The binder covers a patch of a Pseudomonadota lysozyme where a helix displays two tyrosines and a proline, followed by a glutamate and a pair of lysines. Beside it, loops and a strand add mostly polar side chains. All structures here are computed, and every statement about binding comes from a prediction of the interface, with nothing measured.

Target sequence: MTKEEANVAAFLKLIRFAEHHSDSDDVYFLLYGGKQRFLDTSKHPNQRIQAWGKESTAAGAYQILYPTWYEAWKKGIVTDFSKASQDKLAIEKLRSRHALGYVEQGDIDHAIPILRKEWTSLPGAAQSKMTMDEARTLFAKYLGEVAGRP

Starting binder, a 70-residue miniprotein: MTRREVAREFIRDYARENGYDPDISEEELDEIFRRFGLSAASLDDLSDEGLEEFFIRFRRSPKRFLRRRR

A model of the two together, with the target as the first chain:
């Protein structure tokens, strides 16, 4: 695993924790609102859930919207909604937002302000549940976990 | 693939999967978008959330836009 790949893997773990406050792989199977699950990962579940005054199809570890998955699927980027495909979709979002380079370099101080528009759980507002200091601490922890496995 | 093309593919796929006639011309698709207040330029500028809202709104009343398959 290259340094760039380790930085990306660690940052994806950071996003999952920011979205779900959990390190469990169970988050890959959560629907919008965090109270219901899906089982079939052959495709995005496309279930409209009402939560927090909003209706959304957000699903999985990165709370990916159905049309985001659908577009990637039509382009041949993913063929299902497996854990691996969800990770790939998150990376595609990093790329399309021009943040992938910062993440690959471990520069989360530049990446997070760009990406909190996509994942509003990332540090950036006074009411955020995650501070930038917590994000740096978690990123370093996750990076040690992924890079420390030869 | 543009967002407009994605939206067009979605409508055709939806028709095919749900018992509607999938033979929908480009002009008919553009009329559907106009009824949602979406031009070609505004479609291509939609955020992911905007596209999701379109998919949700379209699915609420597909009979208003699509013909049943014979």
């Amino acid at each position: 695993m290259t340094k760039e790949e380790a930085n990306v893997a660690a940052f994806l773990k950071l996003i999952r924790f920011a979205e779900h406050h959990s390190d469990s792989d169970d988050v890959y199977f959560l629907l919008y609102g965090g109270k219901q699950r899906f089982l079939d990962t052959s495709k995005h579940p496309n279930q409209r859930i009402q939560a927090w005054g909003k209706e959304s199809t957000a699903a999985g570890a990165y709370q990916i919207l159905y049309p985001t998955w659908y577009e990637a699927w039509k382009k041949g980027i993913v063929t299902d909604f497996s854990k691996a495909s969800q990770d790939k979709l998150a990376i595609e979002k990093l790329r399309s937002r021009h943040a992938l380079g910062y993440v690959e370099q471990g520069d989360i101080d530049h990446a997070i302000p760009i990406l909190r528009k996509e994942w509003t759980s990332l540090p950036g507002a006074a009411q955020s549940k995650m501070t930038m200091d917590e994000a740096r601490t978690l990123f370093a922890k996750y990076l040690g976990e992924v890079a420390g496995r030869p | 693939m543009t967002r407009r093309e994605v939206a067009r593919e979605f409508i055709r796929d939806y028709a095919r999967e749900n018992g509607y006639d999938p033979d929908i011309s480009e002009e008919e698709l553009d009329e559907i978008f106009r009824r949602f207040g979406l031009s070609a330029a505004s479609l291509d500028d939609l955020s992911d959330e905007g596209l999701e809202e379109f998919f949700i709104r379209f699915r609420r009343s597909p009979k208003r836009f699509l013909r049943r398959r014979r």

The binder's first helix lies against target Y70, E71 and K74. Its fourth helix covers target P67 and reaches toward N46 and R48.

Round 1 tries D48L and L51R in the fourth helix. Binder D48 hydrogen-bonds to target T68 and forms a salt bridge with K93, close to the acidic E71 and E118, while binder L51 rests on target P67. If the binder takes on these changes, its predicted engagement is severely impaired. No reliable pose emerges. Losing the polar contacts or pushing a charge against the proline ring could each be responsible.

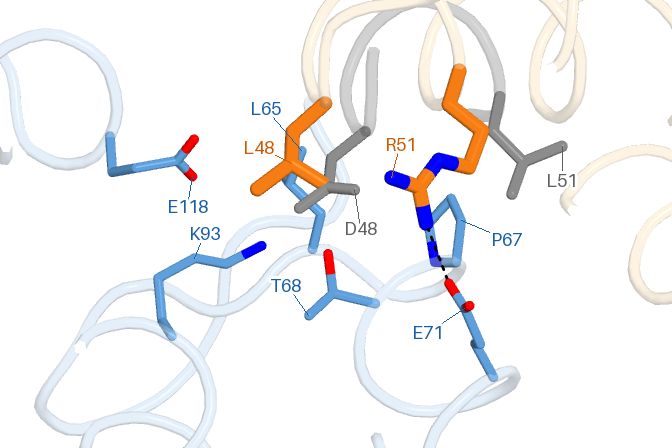
D48L and L51R near target P67, T68 and K93, with old side chains gray, new ones orange and target residues blue. In every panel, a dashed line is a polar contact in that particular model; the text follows the consensus of the predictions, so the two can differ.

Round 2 makes M1E and R3K at the binder's amino end, where M1 touches target K74 and K75 and binder R3 pairs with target E71. The variant is predicted to be strongly affinity-lowering. It cannot be placed with confidence, although both new charges look complementary to their neighbours, which suggests that matching charge is not enough.

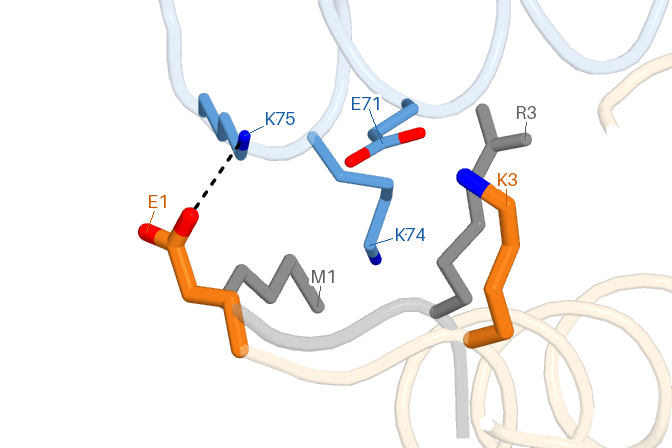
M1E and R3K beside target E71, K74 and K75.

Round 3 combines F10S and I56E. Binder F10, in the first helix, lies against target Y66 and Y70, and binder I56, in the fourth, against target R48. The computed effect on binding, judged against the starting design, is a large reduction. There is no dependable pose to inspect, but both changes remove nonpolar surface that probably helps seat the helices.

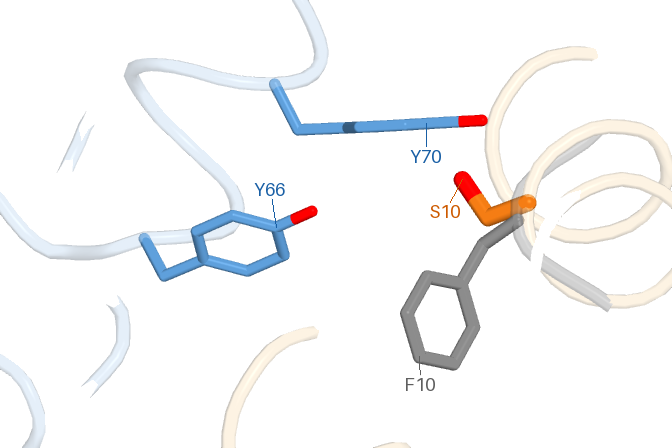
F10S near target Y66 and Y70, with the variant laid onto the earlier design's pose.

Round 4 introduces I56L and R59Q in the fourth helix. Binder I56 touches target R48, and binder R59 hydrogen-bonds to target N46. This binder is expected to bind more avidly than the starting design, and both changes are carried forward. Leucine keeps the packing and glutamine keeps the hydrogen bond. Leucine may fit better, or removing a positive charge near target R48 may help; the round cannot separate the two.

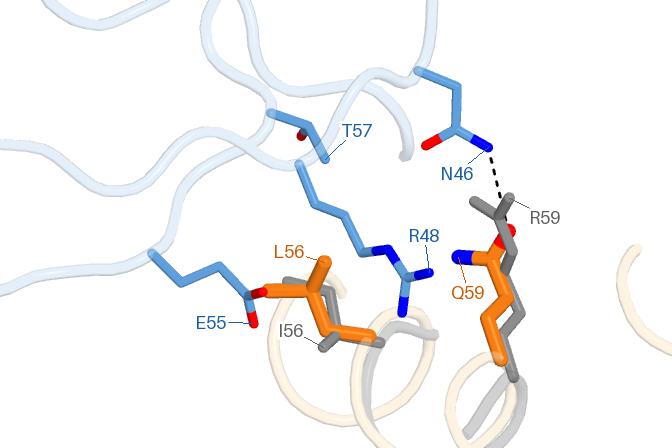
I56L and R59Q with target N46, R48 and E55.

Round 5 tests V6Y, Q59N and R60Y. Binder V6 sits against target Y70 and E71, and binder Q59 bonds to target N46. Binder R60 now pairs with target E55 while lying near the like-charged R48. With these changes, predicted engagement falls far below that of the best design so far. No convincing pose remains. Tyrosine may be too bulky for the valine's place, and the salt bridge to target E55 is no longer possible.

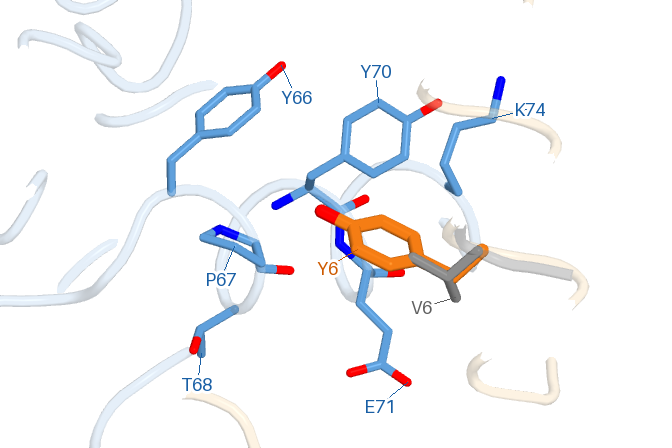
V6Y near target Y70 and E71, with the variant laid onto the earlier design's pose.

Round 6 pairs R3K with D13A in the first helix. Binder R3 bridges to target E71, and binder D13 both hydrogen-bonds to target Y70 and pairs with K74. The variant is modelled as sharply affinity-lowering. The binder shifts: its K3 pairs with target E118 near the positive K93 and R97, its A13 makes no lasting contact, and its V6 leaves target Y70 and E71. Removing the aspartate plausibly frees the helix to slide, though the lysine may contribute.

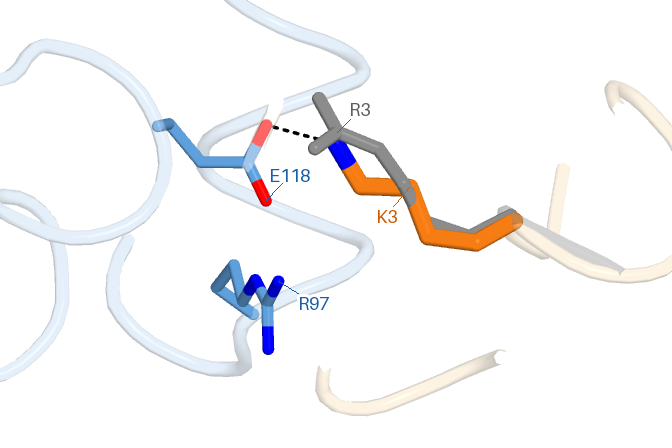
R3K near target R97 and E118, with the old binder laid onto the new pose.

Round 7 makes R3L, E9K and F10W. Binder R3 and E9 form salt bridges with target E71 and K74, respectively, and binder F10 contacts both target tyrosines. The predicted effect on binding is a large reduction, and no trustworthy pose is found. The changes remove both charge pairs, put a lysine near target K74 and enlarge the aromatic ring, any of which might unseat the helix.

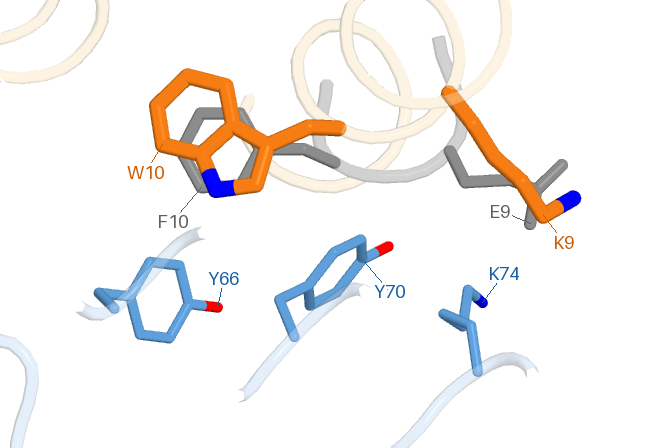
E9K and F10W beside target Y66, Y70 and K74.

Round 8 tries D13S and Q59D, altering the binder's links to target Y70 and K74 at one site and to target N46 at the other. This binder is expected to bind far less avidly than the best design so far. Its placement is uncertain. Serine can hydrogen-bond but cannot replace a salt bridge, which is one possible cause; the new aspartate is another.

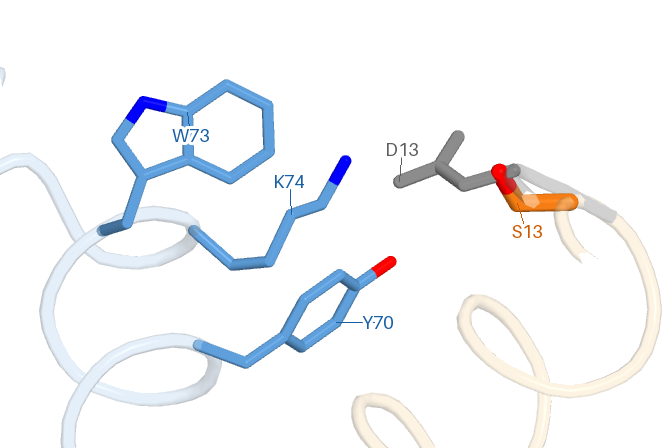
D13S with target Y70, W73 and K74.

Round 9 brings E9R and E52Q. Binder E9 lies against target K74 and pairs with its charge. Binder E52, in the fourth helix, hydrogen-bonds to target T57 and touches L65 and P67. If the binder adopts both, its modelled engagement is impaired. Its Q52 retains those contacts and also touches target S56. Its R9 keeps the packing and a backbone hydrogen bond to target Y70 but loses the salt bridge, making the charge reversal the likelier cause.

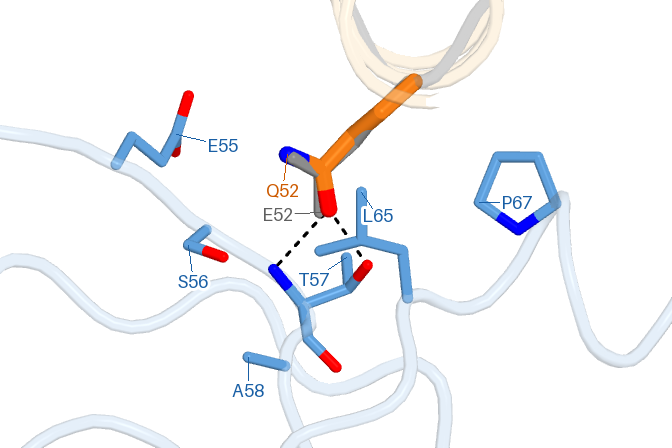
E52Q among target S56, T57, L65 and P67.

Round 10 tests L51F and R70Q. Binder L51 rests on target P67, while R70, at the binder's tail, has no persistent contact. The variant is predicted to be affinity-enhancing and becomes the best design so far. Binder F51 stays on the proline and Q70 remains free. Binder R3 loses its bridge to target E71, and binder D48 loses both its bond to target T68 and its unfavourable closeness to E71. Aromatic rings often stack well on proline, a plausible source of the gain, though the tail change is not ruled out.

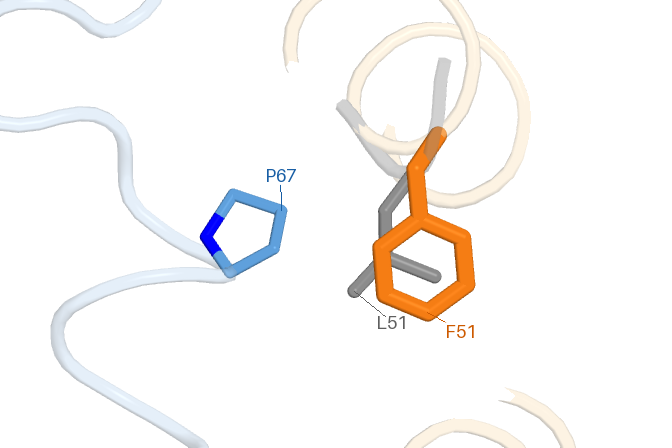
L51F against target P67.

Round 11 combines M1Q, D13M and D48F. Binder M1 touches target K74 and K75, binder D13 holds target Y70 and K74, and binder D48 pairs with target K93. Judged against the best design so far, the computed effect is a steep drop in binding. No pose is well supported. Replacing two lysine partners with hydrophobic side chains probably suits this charged surface poorly.

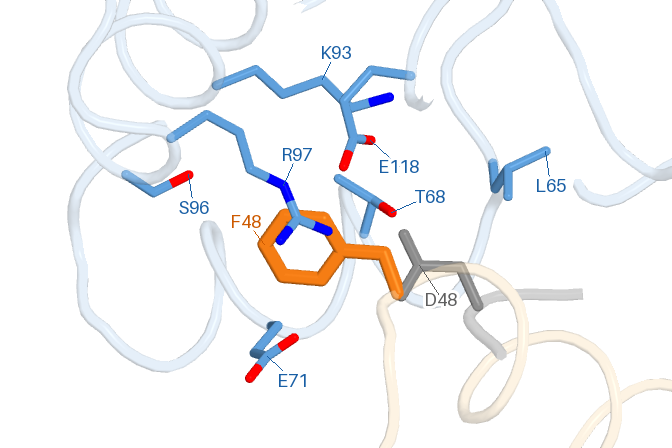
D48F near target T68, E71, K93 and E118.

Round 12 makes D13E, E49D and R60L. Binder D13 engages target Y70 and K74, binder E49 touches target L65, and binder R60 pairs with target E55. This binder is predicted to bind much less avidly, and it has no reliable pose. Both acidic changes preserve charge, so side-chain length may matter, or the loss of the arginine may dominate.

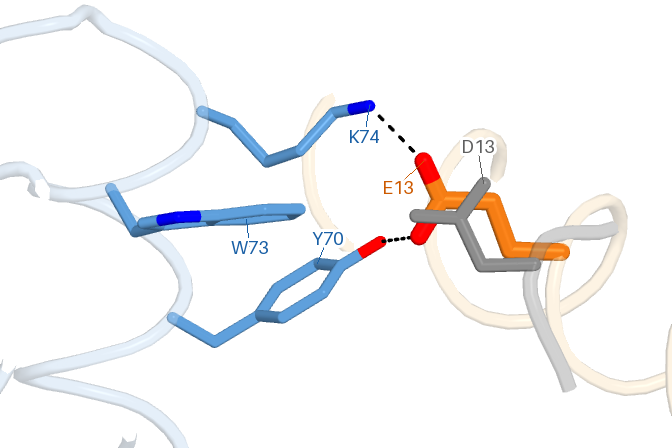
D13E beside target Y70, W73 and K74.

Round 13 introduces F10L, D45E and Q59F. Binder F10 contacts the target tyrosines, binder D45 in the third helix has no stable partner, and binder Q59 bonds to target N46. With these changes, predicted engagement is roughly preserved, and they are not kept. Binder L10 covers both tyrosines plus target P67, binder E45 stays free, and binder F59 only grazes target R48. Binder E52 gains a hydrogen bond to target S56, while binder E9 loses its salt bridge and binder F55 leaves target Y66. Leucine appears an adequate hydrophobic substitute, and the bond to target N46 seems dispensable here.

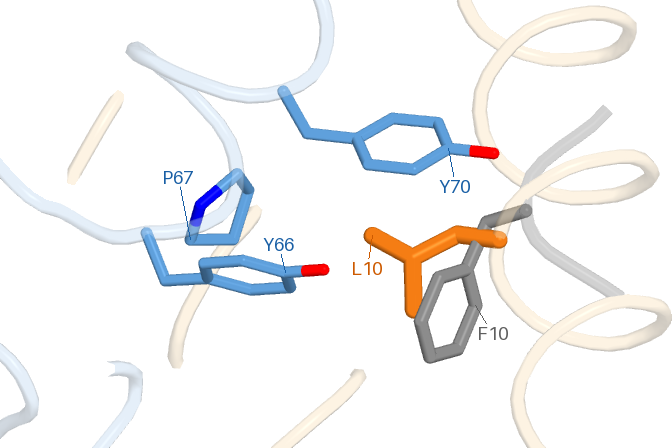
F10L with target Y66, P67 and Y70.

Round 14 tries M1Q, D48G and Q59E. The old binder residues contact, in turn, target K74 and K75, target K93 and target N46. The variant is computed to be strongly affinity-lowering. Without a credible pose the cause is unclear, though glycine both removes a charge pair and tends to loosen a helix.

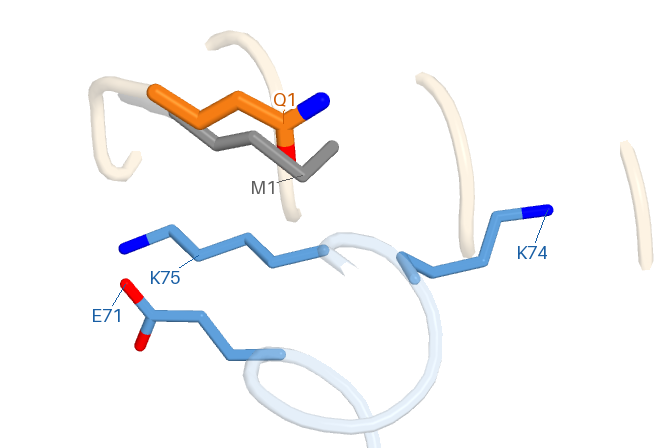
M1Q near target E71, K74 and K75.

Round 15 replaces three binder phenylalanines through F10R, F51L and F55N. Between them, these rings cover target Y66, P67 and Y70. The predicted effect on binding is a large reduction. The binder moves, its R10 touching target P67 and pairing with E71, while its L51 and N55 make no lasting contact. New salt bridges to target K117 and E118 apparently cannot make up for the lost nonpolar cover.

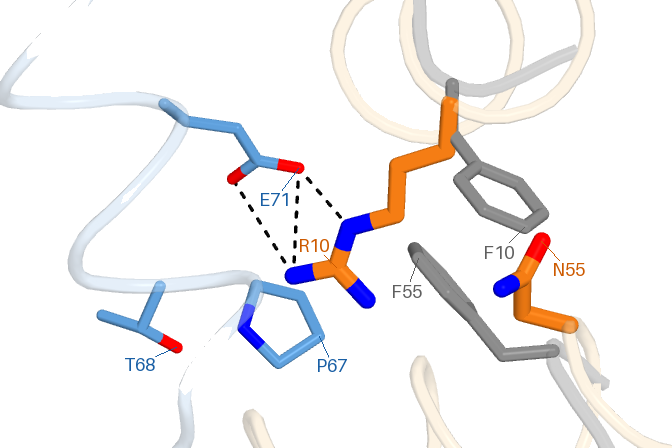
F10R and F55N near target P67, T68 and E71, with the old binder laid onto the new pose.

Round 16 makes S61E and R64P in the loop after the binder's fourth helix, where neither residue has a regular target contact. This binder is expected to bind about as avidly as the best design so far, which stays unchanged. The new residues also find no partner, which probably explains the tolerance.

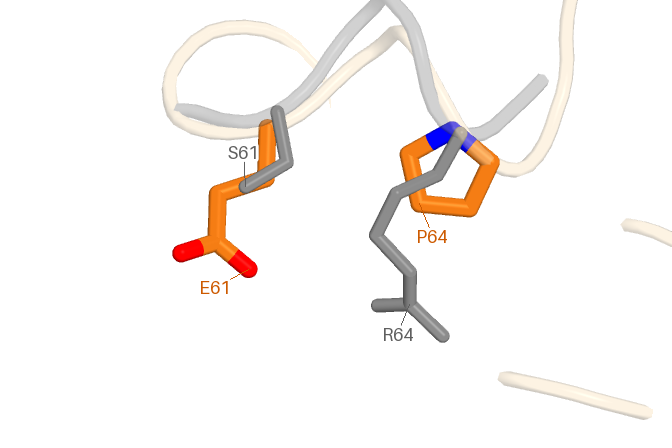
S61E and R64P, with no target residue close enough to be drawn.

Round 17 tests A7M and I11V in the binder's first helix and S39D in a loop. None of the old residues holds a contact with the target. If the binder takes on all three, its predicted engagement is enhanced, so they are kept. The new residues make no steady contact either. Elsewhere, binder R3 regains its bridge to target E71 and binder F51 reaches the same glutamate, while binder D48, E49 and E52 lose contacts with target K93, L65 and S56, respectively. The helices may settle differently, but the contacts do not clearly explain the gain.

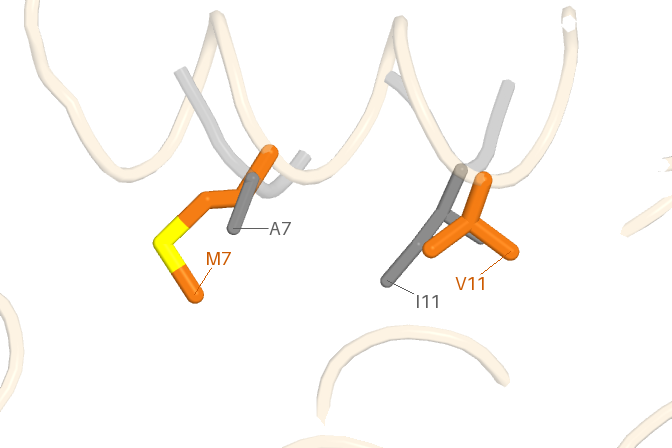
A7M and I11V, with no target residue near enough to be shown.

The best design overall carries A7M, I11V, S39D, L51F, I56L, R59Q and R70Q. It has a confidently modelled interface and is predicted to bind far better than the start.

Final sequence: MTRREVMREFVRDYARENGYDPDISEEELDEIFRRFGLDAASLDDLSDEGFEEFFLRFQRSPKRFLRRRQ

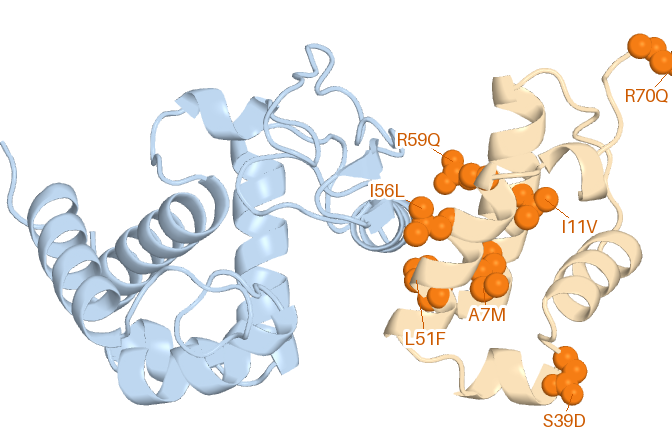
The whole final complex, with the target pale blue, the binder pale orange and side chains that differ from the start as orange spheres.

The predictions favor a binder that covers target Y66, P67 and Y70 with hydrophobic side chains: phenylalanine at binder positions 51 and 55, phenylalanine or leucine at 10, and a compact valine at 6. Around that core they favor complementary charges, with binder E9 and D13 facing target K74, binder R3 facing target E71, and binder R60 facing target E55. At the edges, binder M1 rests on target K74, binder E52 on target L65 and P67, and binder L56 on target R48, with an uncharged glutamine at binder position 59 beside target N46.

They disfavor polar or charged replacements in the hydrophobic core and a positive charge at binder position 9. Every variant that replaces binder M1, R3, D13, D48 or R60 also fares much worse, although D48 has no steady contact in the final model. Because changes are always made in groups, each preference for a single position remains an inference.